Tuning a nanobody against a PAAR domain protein

The target is a PAAR domain-containing protein, from a family best known for capping the spike of the bacterial type VI secretion system. The site is made mostly of loops, with hydrophobic side chains lying alongside polar and charged ones.

The target sequence, which may be one domain of the protein: MAGIARVNVDSAGGVITGALAPKVRVNGAPIAVVGATVAPHGQYQHAAPVMVQGSSKVRAGGLPVCRAGDEASCGHVASGSDTVSAA

The starting binder, a nanobody (VHH): EVQLLESGGGEVQPGGSLRLSCAASGFIPDELLQSWYRQAPGKQREWVSTIFTNGNTHYAESVKGRFTISRDNAKNTLYLQMSSLRAEDTAVYYCARLLRKSPREPDKYESVWGQGTLVTVKP

Co-folded model of the target and the binder:
């Protein structure tokens, strides 16, 4: 169980910006799912990162839900909610 | 292994149109999404558009209304129809797919990229 990551609230080196399942919300913010864009925060792999890890069990909008500790393509890991978790 | 090959780039006048293609070959496992990115000279690679397996599409604000992402699953080909092209659209365009990394790591995905195709919008 790990806290669910949220768009425009949580970060994986940069703020998670793409709301690919915008109707599903956690703590008032859209839920982050695999494929969500992450704000640029450097060069090379940090220039256009996306979330590449998420739950194998829980989906939102048909996409795997991202949690605290899930990786972006740049190698950074996401933060997540302190109150809402998923497996 | 999946291999991606972009084509359709070239020179075009401002206001013009181009259609980019990205043909996939090899075994394609369940993919989550397909995307276009671009990288202008001296700039970071930026996201352009994404299409999901369910057909939903998303676009960067800078290209909305001008670019259309689509796919032909029978041909394993991703497309980007670009219209109303501007000088700032000049870039190398890359296609990418986000695929399940392995059955043993069901929560992880891997990006597979093409080599890119150059689009030049003349001044």
């Amino acid at each position: 169980m790990a806290g669910i990551a949220r768009v425009n609230v949580d970060s994986a080196g940069g703020v998670i910006t793409g709301a690919l399942a915008p109707k599903v919300r956690v703590n008032g913010a859209p839920i982050a799912v695999v494929g969500a864009t992450v704000a640029p925060h450097g060069q090379y792999q940090h220039a256009a990162p996306v979330m590449v890890q998420g739950s194998s069990k829980v989906r939102a909008g048909g996409l795997p839900v991202c949690r605290a500790g899930d990786e972006a393509s740049c190698g950074h890991v996401a933060s997540g909610s302190d109150t809402v978790s998923a497996a | 292994e999946v291999q991606l090959l972009e084509s359709g780039g070239g020179e075009v006048q401002p206001g013009g149109s181009l259609r980019l293609s990205c043909a996939a070959s090899g075994f394609i496992p369940d993919e989550l999404l397909q995307s276009w990115y671009r990288q202008a000279p001296g700039k970071q690679r930026e996201w352009v558009s994404t299409i999901f397996t369910n057909g939903n599409t998303h676009y960067a604000e800078s290209v909305k209304g001008r670019f259309t992402i689509s796919r032909d699953n029978a041909k394993n080909t991703l497309y980007l129809q670009m219209s109303s092209l501007r000088a700032e659209d000049t870039a190398v365009y890359y296609c990418a797919r986000l695929l399940r990394k392995s059955p043993r790591e069901p929560d992880k995905y891997e990006s597979v990229w093409g080599q890119g195709t150059l689009v030049t919008v003349k001044p």

Numbering runs sequentially along each chain and follows no antibody scheme. All structures and binding outcomes here are computer predictions, not measurements.

At the start, the binder's Leu32 in CDR1 and Leu98 and Tyr109 in CDR3 gather around target Val34. Phe52 and His58 in CDR2 lie by target Leu20, while Asp107 in CDR3 meets target Gln53, Gly54 and Arg67. Each step makes one or two substitutions in the best design so far, called the parent.

Step 1. Is predicted binding worse or better with Leu33 to His in CDR1 and Lys108 to Thr in CDR3?

Result: Worse. In the parent, Leu33 grazes target Val34 and Gly35, and Lys108 rests against target Gln53. The variant cannot be placed reliably on the target, so its contacts are unknown and neither substitution can be singled out. Both are dropped.

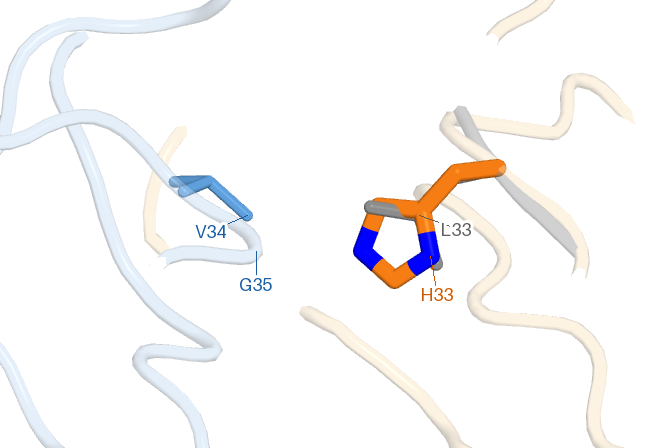
Leu33 to His near target Val34 and Gly35, with the variant laid onto the parent's pose, the old side chain gray, the new one orange and target residues blue. These views use one predicted model apiece and draw its polar contacts as dashes; the text counts only contacts that most of the models share.

Step 2. Does Tyr109 to Phe in CDR3 make the nanobody a weaker predicted binder?

Result: No, it is about unchanged. Either ring lies against target Val34, Val52 and Pro64, and the backbone hydrogen bond to Val52 remains, which suggests that the hydroxyl adds little. Binder Asp107 loses its hydrogen bond to target Gln53 at no evident cost. The parent keeps Tyr.

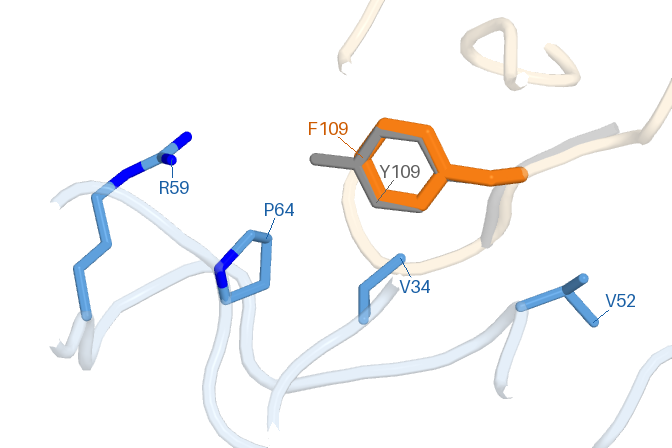
Tyr109 to Phe, with target Val34, Val52, Arg59 and Pro64.

Step 3. In which direction, if any, does Leu98 to Ile in CDR3 move computed binding?

Result: No real change. The side chain trades contact with target Val34 for Gly35. Binder Tyr37 and Asp107 gain hydrogen bonds to the target backbone at Gly35 and Ser56 respectively, while Asp107 loses the one to target Gln53. A hydrophobic residue of equal size seems acceptable here, but the parent stays as it is.

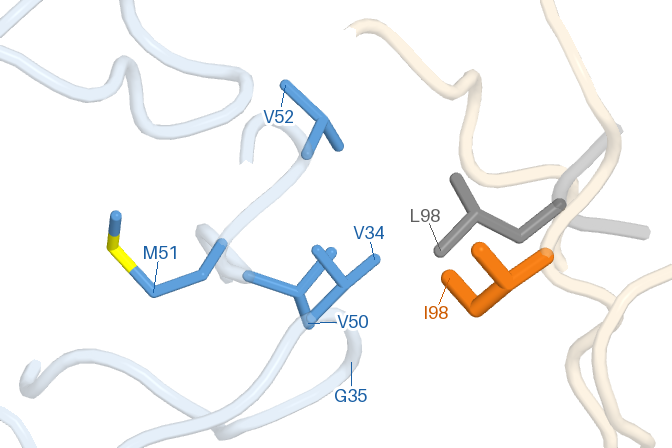
Leu98 to Ile, with target Val34, Gly35, Val50, Met51 and Val52.

Step 4. Is the Tyr109 to Trp variant predicted to outperform the parent?

Result: Yes, it does better. Trp keeps the same target partners, Val34, Val52 and Pro64, along with the backbone hydrogen bond. Its larger ring system probably covers this hydrophobic patch more fully. Nearby, binder Asp107 settles against target Gly54 and exchanges its hydrogen bond to Gln53 for bonds to Ser56. Trp109 is carried forward.

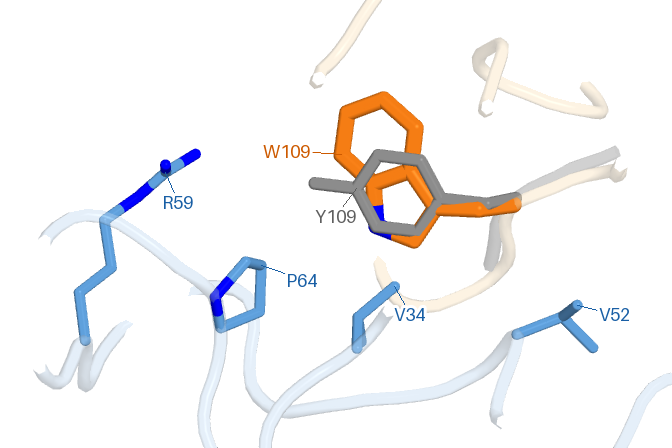
Tyr109 to Trp, with target Val34, Val52, Arg59 and Pro64.

Step 5. What is the expected outcome of His58 to Phe in CDR2 together with Glu110 to Gln in CDR3?

Result: Probably improved binding. His58 only brushes target Leu20, whereas Phe sits against both Leu20 and Pro22, nonpolar partners that suit a nonpolar ring. Binder position 110 has no lasting target contact as Glu or Gln. The contacts point toward Phe58, but removing a negative charge may also matter, and the two effects are not separated. Both substitutions join the parent.

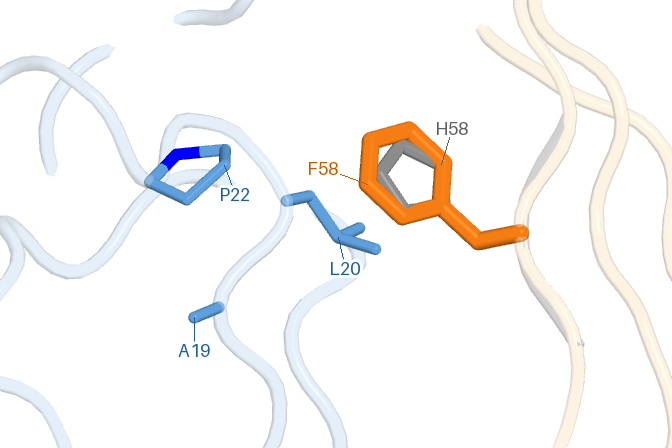
His58 to Phe, with the old binder laid onto the new pose beside target Ala19, Leu20 and Pro22.

Step 6. A quick check on Asp107 to His in CDR3: predicted gain, loss or wash?

Result: A large loss. In the parent, Asp107 forms a salt bridge with target Arg67 and hydrogen bonds with Ser56 and the Gly54 backbone. The His variant yields no trustworthy pose. A bulkier, mostly neutral ring is presumably a poor replacement for a small carboxylate beside an arginine. Asp stays.

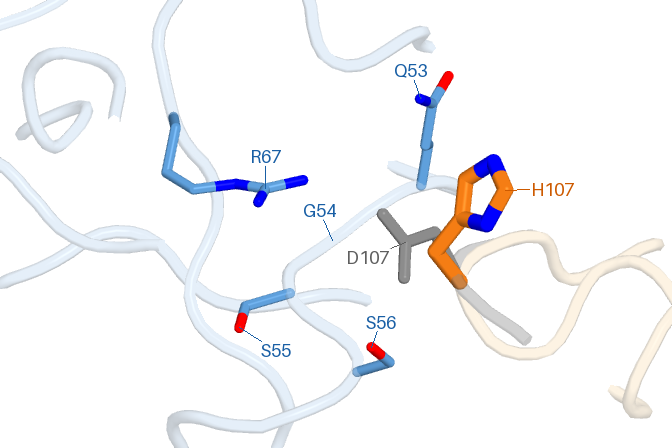
Asp107 to His, with target Gln53, Gly54, Ser55, Ser56 and Arg67.

Step 7. Is modelled binding worse or better with Asn54 to Asp in CDR2 and Ser111 to Phe in CDR3?

Result: Worse. Binder position 54 loses its faint contact with target Gly61, while Phe111 presses against target Val50, which Ser hardly reaches. The cost could come from the new charge, the bulky ring or both, and the contacts do not settle which. Neither substitution is kept.

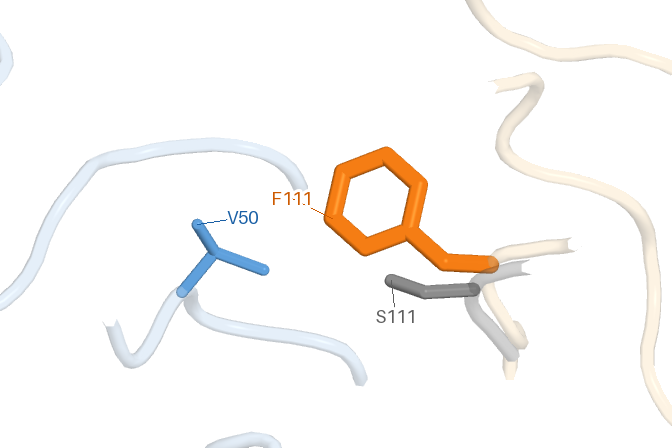
Ser111 to Phe, with target Val50.

Step 8. Does Leu32 to Met in CDR1 weaken predicted binding?

Result: Yes, it is much weaker. Leu32 nestles among target Val34, Leu63 and Pro64, and Met keeps Val34 and Pro64 but loses Leu63. Both side chains are hydrophobic, so shape is the likely difference: branched Leu may fill this spot in a way that slender, flexible Met cannot. Leu stays.

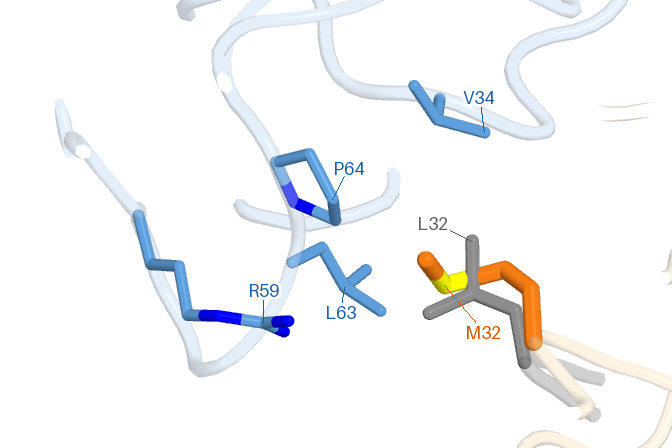
Leu32 to Met, with target Val34, Arg59, Leu63 and Pro64.

Step 9. Which way, if at all, does computed binding move with Ser111 to Leu in CDR3?

Result: Upward, it improves. Leu turns a glancing touch on target Val50 into a solid hydrophobic contact. Phe also reaches Val50 in step 7, so either Leu fits better or the accompanying Asp54 is what holds that variant back. Leu111 enters the parent.

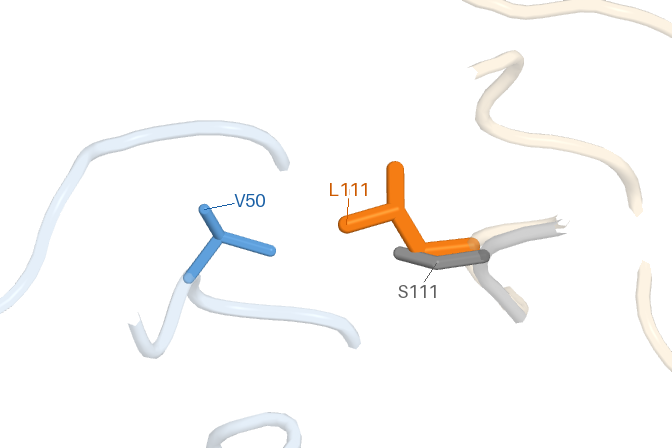
Ser111 to Leu, with target Val50.

Step 10. Is the Trp109 to Phe variant predicted to outperform the parent?

Result: No, it falls far short. Phe still meets target Val34, Val52 and Pro64 and keeps the backbone hydrogen bond, so the partners alone do not explain the drop. Together with steps 2 and 4, it suggests that the area of the ring matters, with Phe and Tyr alike and Trp ahead. Trp is retained.

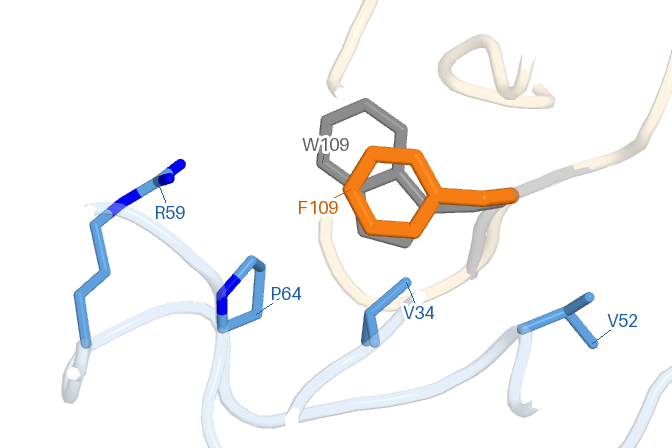
Trp109 to Phe, with target Val34, Val52, Arg59 and Pro64.

Step 11. What is the expected outcome of Leu98 to Gln in CDR3?

Result: Probably much diminished binding. Leu98 lies against target Val34, and with Gln no dependable complex emerges. Since Ile is tolerated, a plausible cause is the polar amide, which would give up water to face a largely nonpolar surface. The parent keeps Leu.

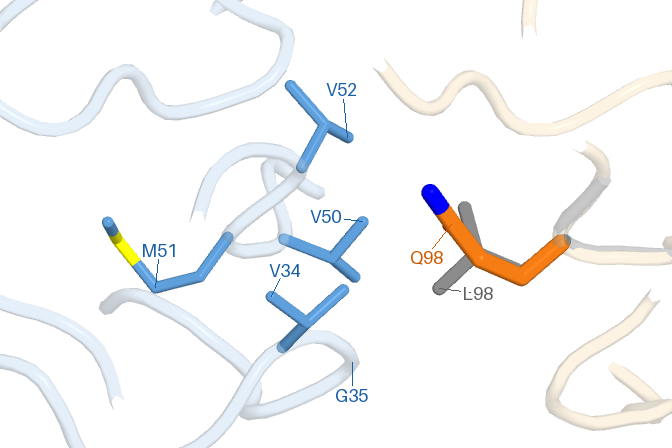
Leu98 to Gln, with the variant laid onto the parent's pose near target Val34, Gly35, Val50, Met51 and Val52.

Step 12. Is Lys108 to Tyr in CDR3 a predicted gain, loss or wash?

Result: A wash. Tyr rests against target Gln53 as Lys does, and adds a hydrogen bond to it. Such a bond may only replace one made with water, which would explain why it brings no clear benefit. Lys stays.

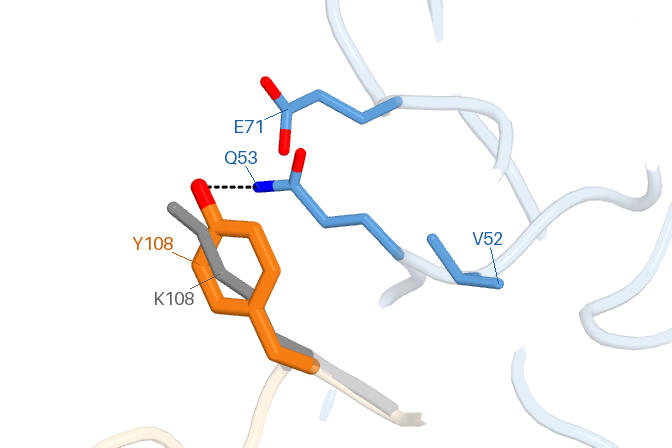
Lys108 to Tyr, with target Val52, Gln53 and Glu71.

Step 13. Is computed binding worse or better with Asp107 to Phe?

Result: Far worse. Phe preserves the backbone hydrogen bond with target Gly54 and leans on Gln53, but the salt bridge to Arg67 is gone. A new contact between binder framework residue Gln44 and target Pro40 does not compensate. As with His, lost charge and added bulk are both plausible causes. Asp is kept.

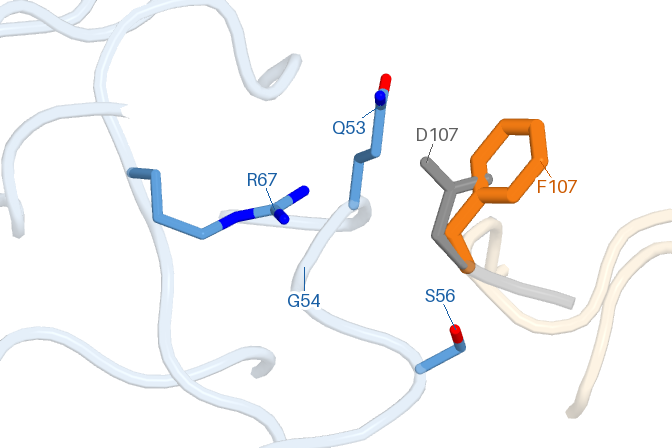
Asp107 to Phe, with target Gln53, Gly54, Ser56 and Arg67.

Step 14. Do Phe58 to Asp in CDR2 and Trp109 to Phe in CDR3 together make a weaker predicted binder?

Result: Yes, weaker. Asp58 only skims target Leu20 and no longer reaches Pro22. Phe109 keeps the partners of Trp, while binder Asp107 loses its salt bridge to target Arg67. Phe109 alone is already very costly in step 10, so this decline cannot be pinned on Asp58. The parent is unchanged.

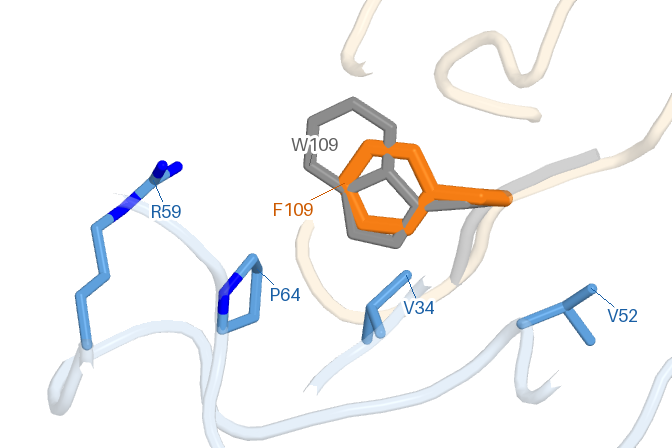
Trp109 to Phe in the double variant, with target Val34, Val52, Arg59 and Pro64.

Step 15. In which direction, if any, does Phe52 to Leu in CDR2 move predicted binding?

Result: Sharply upward. Both side chains contact target Leu63. Elsewhere, binder Arg45 parts from target Ala48 and binder Phe58 from target Pro22, so the contacts do not account for the gain. The smaller Leu may simply sit more comfortably against Leu63. Leu52 is carried forward.

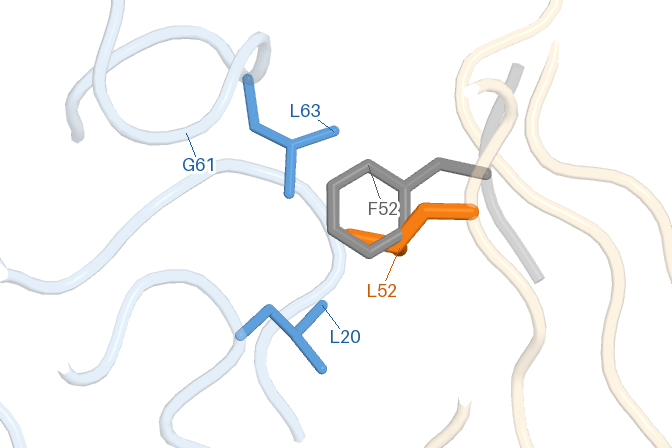
Phe52 to Leu, with target Leu20, Gly61 and Leu63.

Step 16. Is the Trp109 to Ile variant expected to outperform the parent?

Result: No, it underperforms by a wide margin. Ile still touches target Val52 but loses Val34, Pro64 and the backbone hydrogen bond. Binder Leu32 also comes away from target Val34 and Pro64, and binder Pro106 from target Ser56, although the contacts lost in step 15 return. The large ring appears to help seat its neighbors as well as itself. Trp stays.

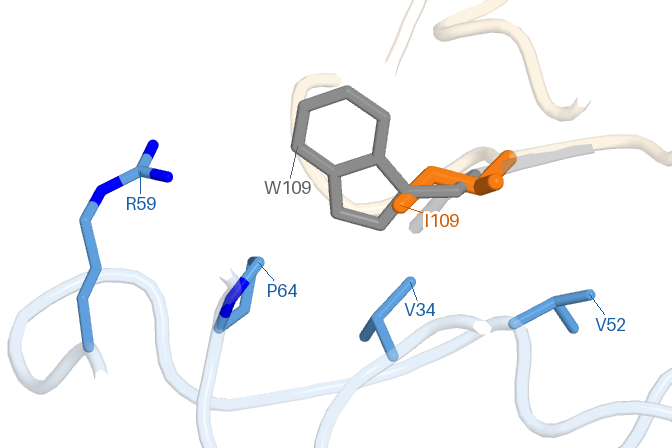
Trp109 to Ile, with target Val34, Val52, Arg59 and Pro64.

Step 17. What is the expected outcome of Leu98 to Lys?

Result: Probably far poorer binding. The parent's Leu contacts target Val34, while the Lys variant has no convincing placement. Burying a charge against a valine is likely to be unfavorable, which fits the pattern seen with Gln and Ile. The substitution is discarded.

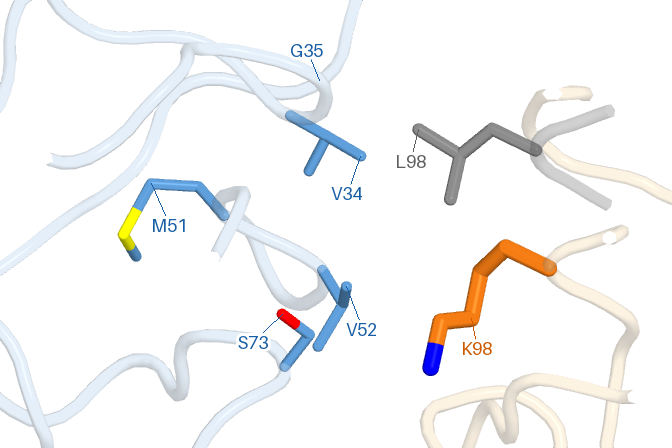
Leu98 to Lys, with the variant laid onto the parent's pose near target Val34, Gly35, Met51, Val52 and Ser73.

The best design is the one from step 15, carrying Phe52 to Leu, His58 to Phe, Tyr109 to Trp, Glu110 to Gln and Ser111 to Leu. It is predicted to bind far better than the start, and its interface is modelled with confidence.

The final sequence: EVQLLESGGGEVQPGGSLRLSCAASGFIPDELLQSWYRQAPGKQREWVSTILTNGNTFYAESVKGRFTISRDNAKNTLYLQMSSLRAEDTAVYYCARLLRKSPREPDKWQLVWGQGTLVTVKP

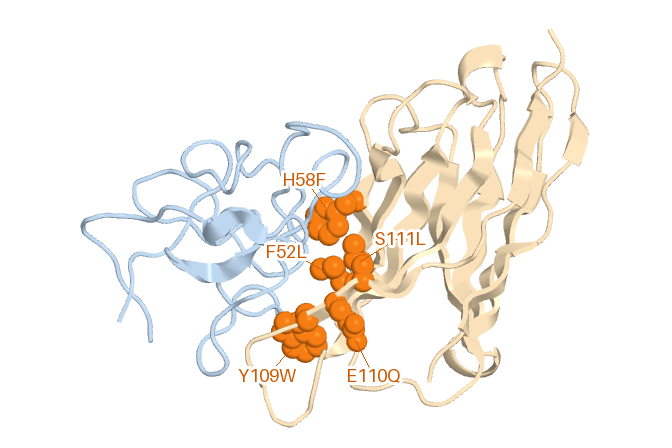
The whole final complex, with the target pale blue, the binder pale orange and the side chains that differ from the start as orange spheres.

So what does this target want from a binder? The predictions favor a closely fitted hydrophobic cluster over target Val34, Val52, Leu63 and Pro64, supplied by Trp at binder position 109, Leu at 32, and Leu or Ile at 98. Around it, they prefer Leu52 against target Leu63 and Leu111 against target Val50. Phe58 suits target Leu20, though its benefit is seen only together with Gln110.

Beside the target's Gln53 to Ser56 stretch, the predictions favor a small acidic residue, Asp, at binder position 107. Its salt bridge to target Arg67 appears in several models but not the final one, where it hydrogen bonds to Gln53 and the Gly54 backbone, so size and polarity may matter as much as charge. Binder position 108 accepts either Lys or Tyr.

The binder substitutions to avoid, according to the predictions, are polar or charged residues at 98, rings at 107, Met at 32 and smaller replacements for Trp109. Size needs matching to each spot, since the favored side chain is the larger one at 109 and the smaller one at 52.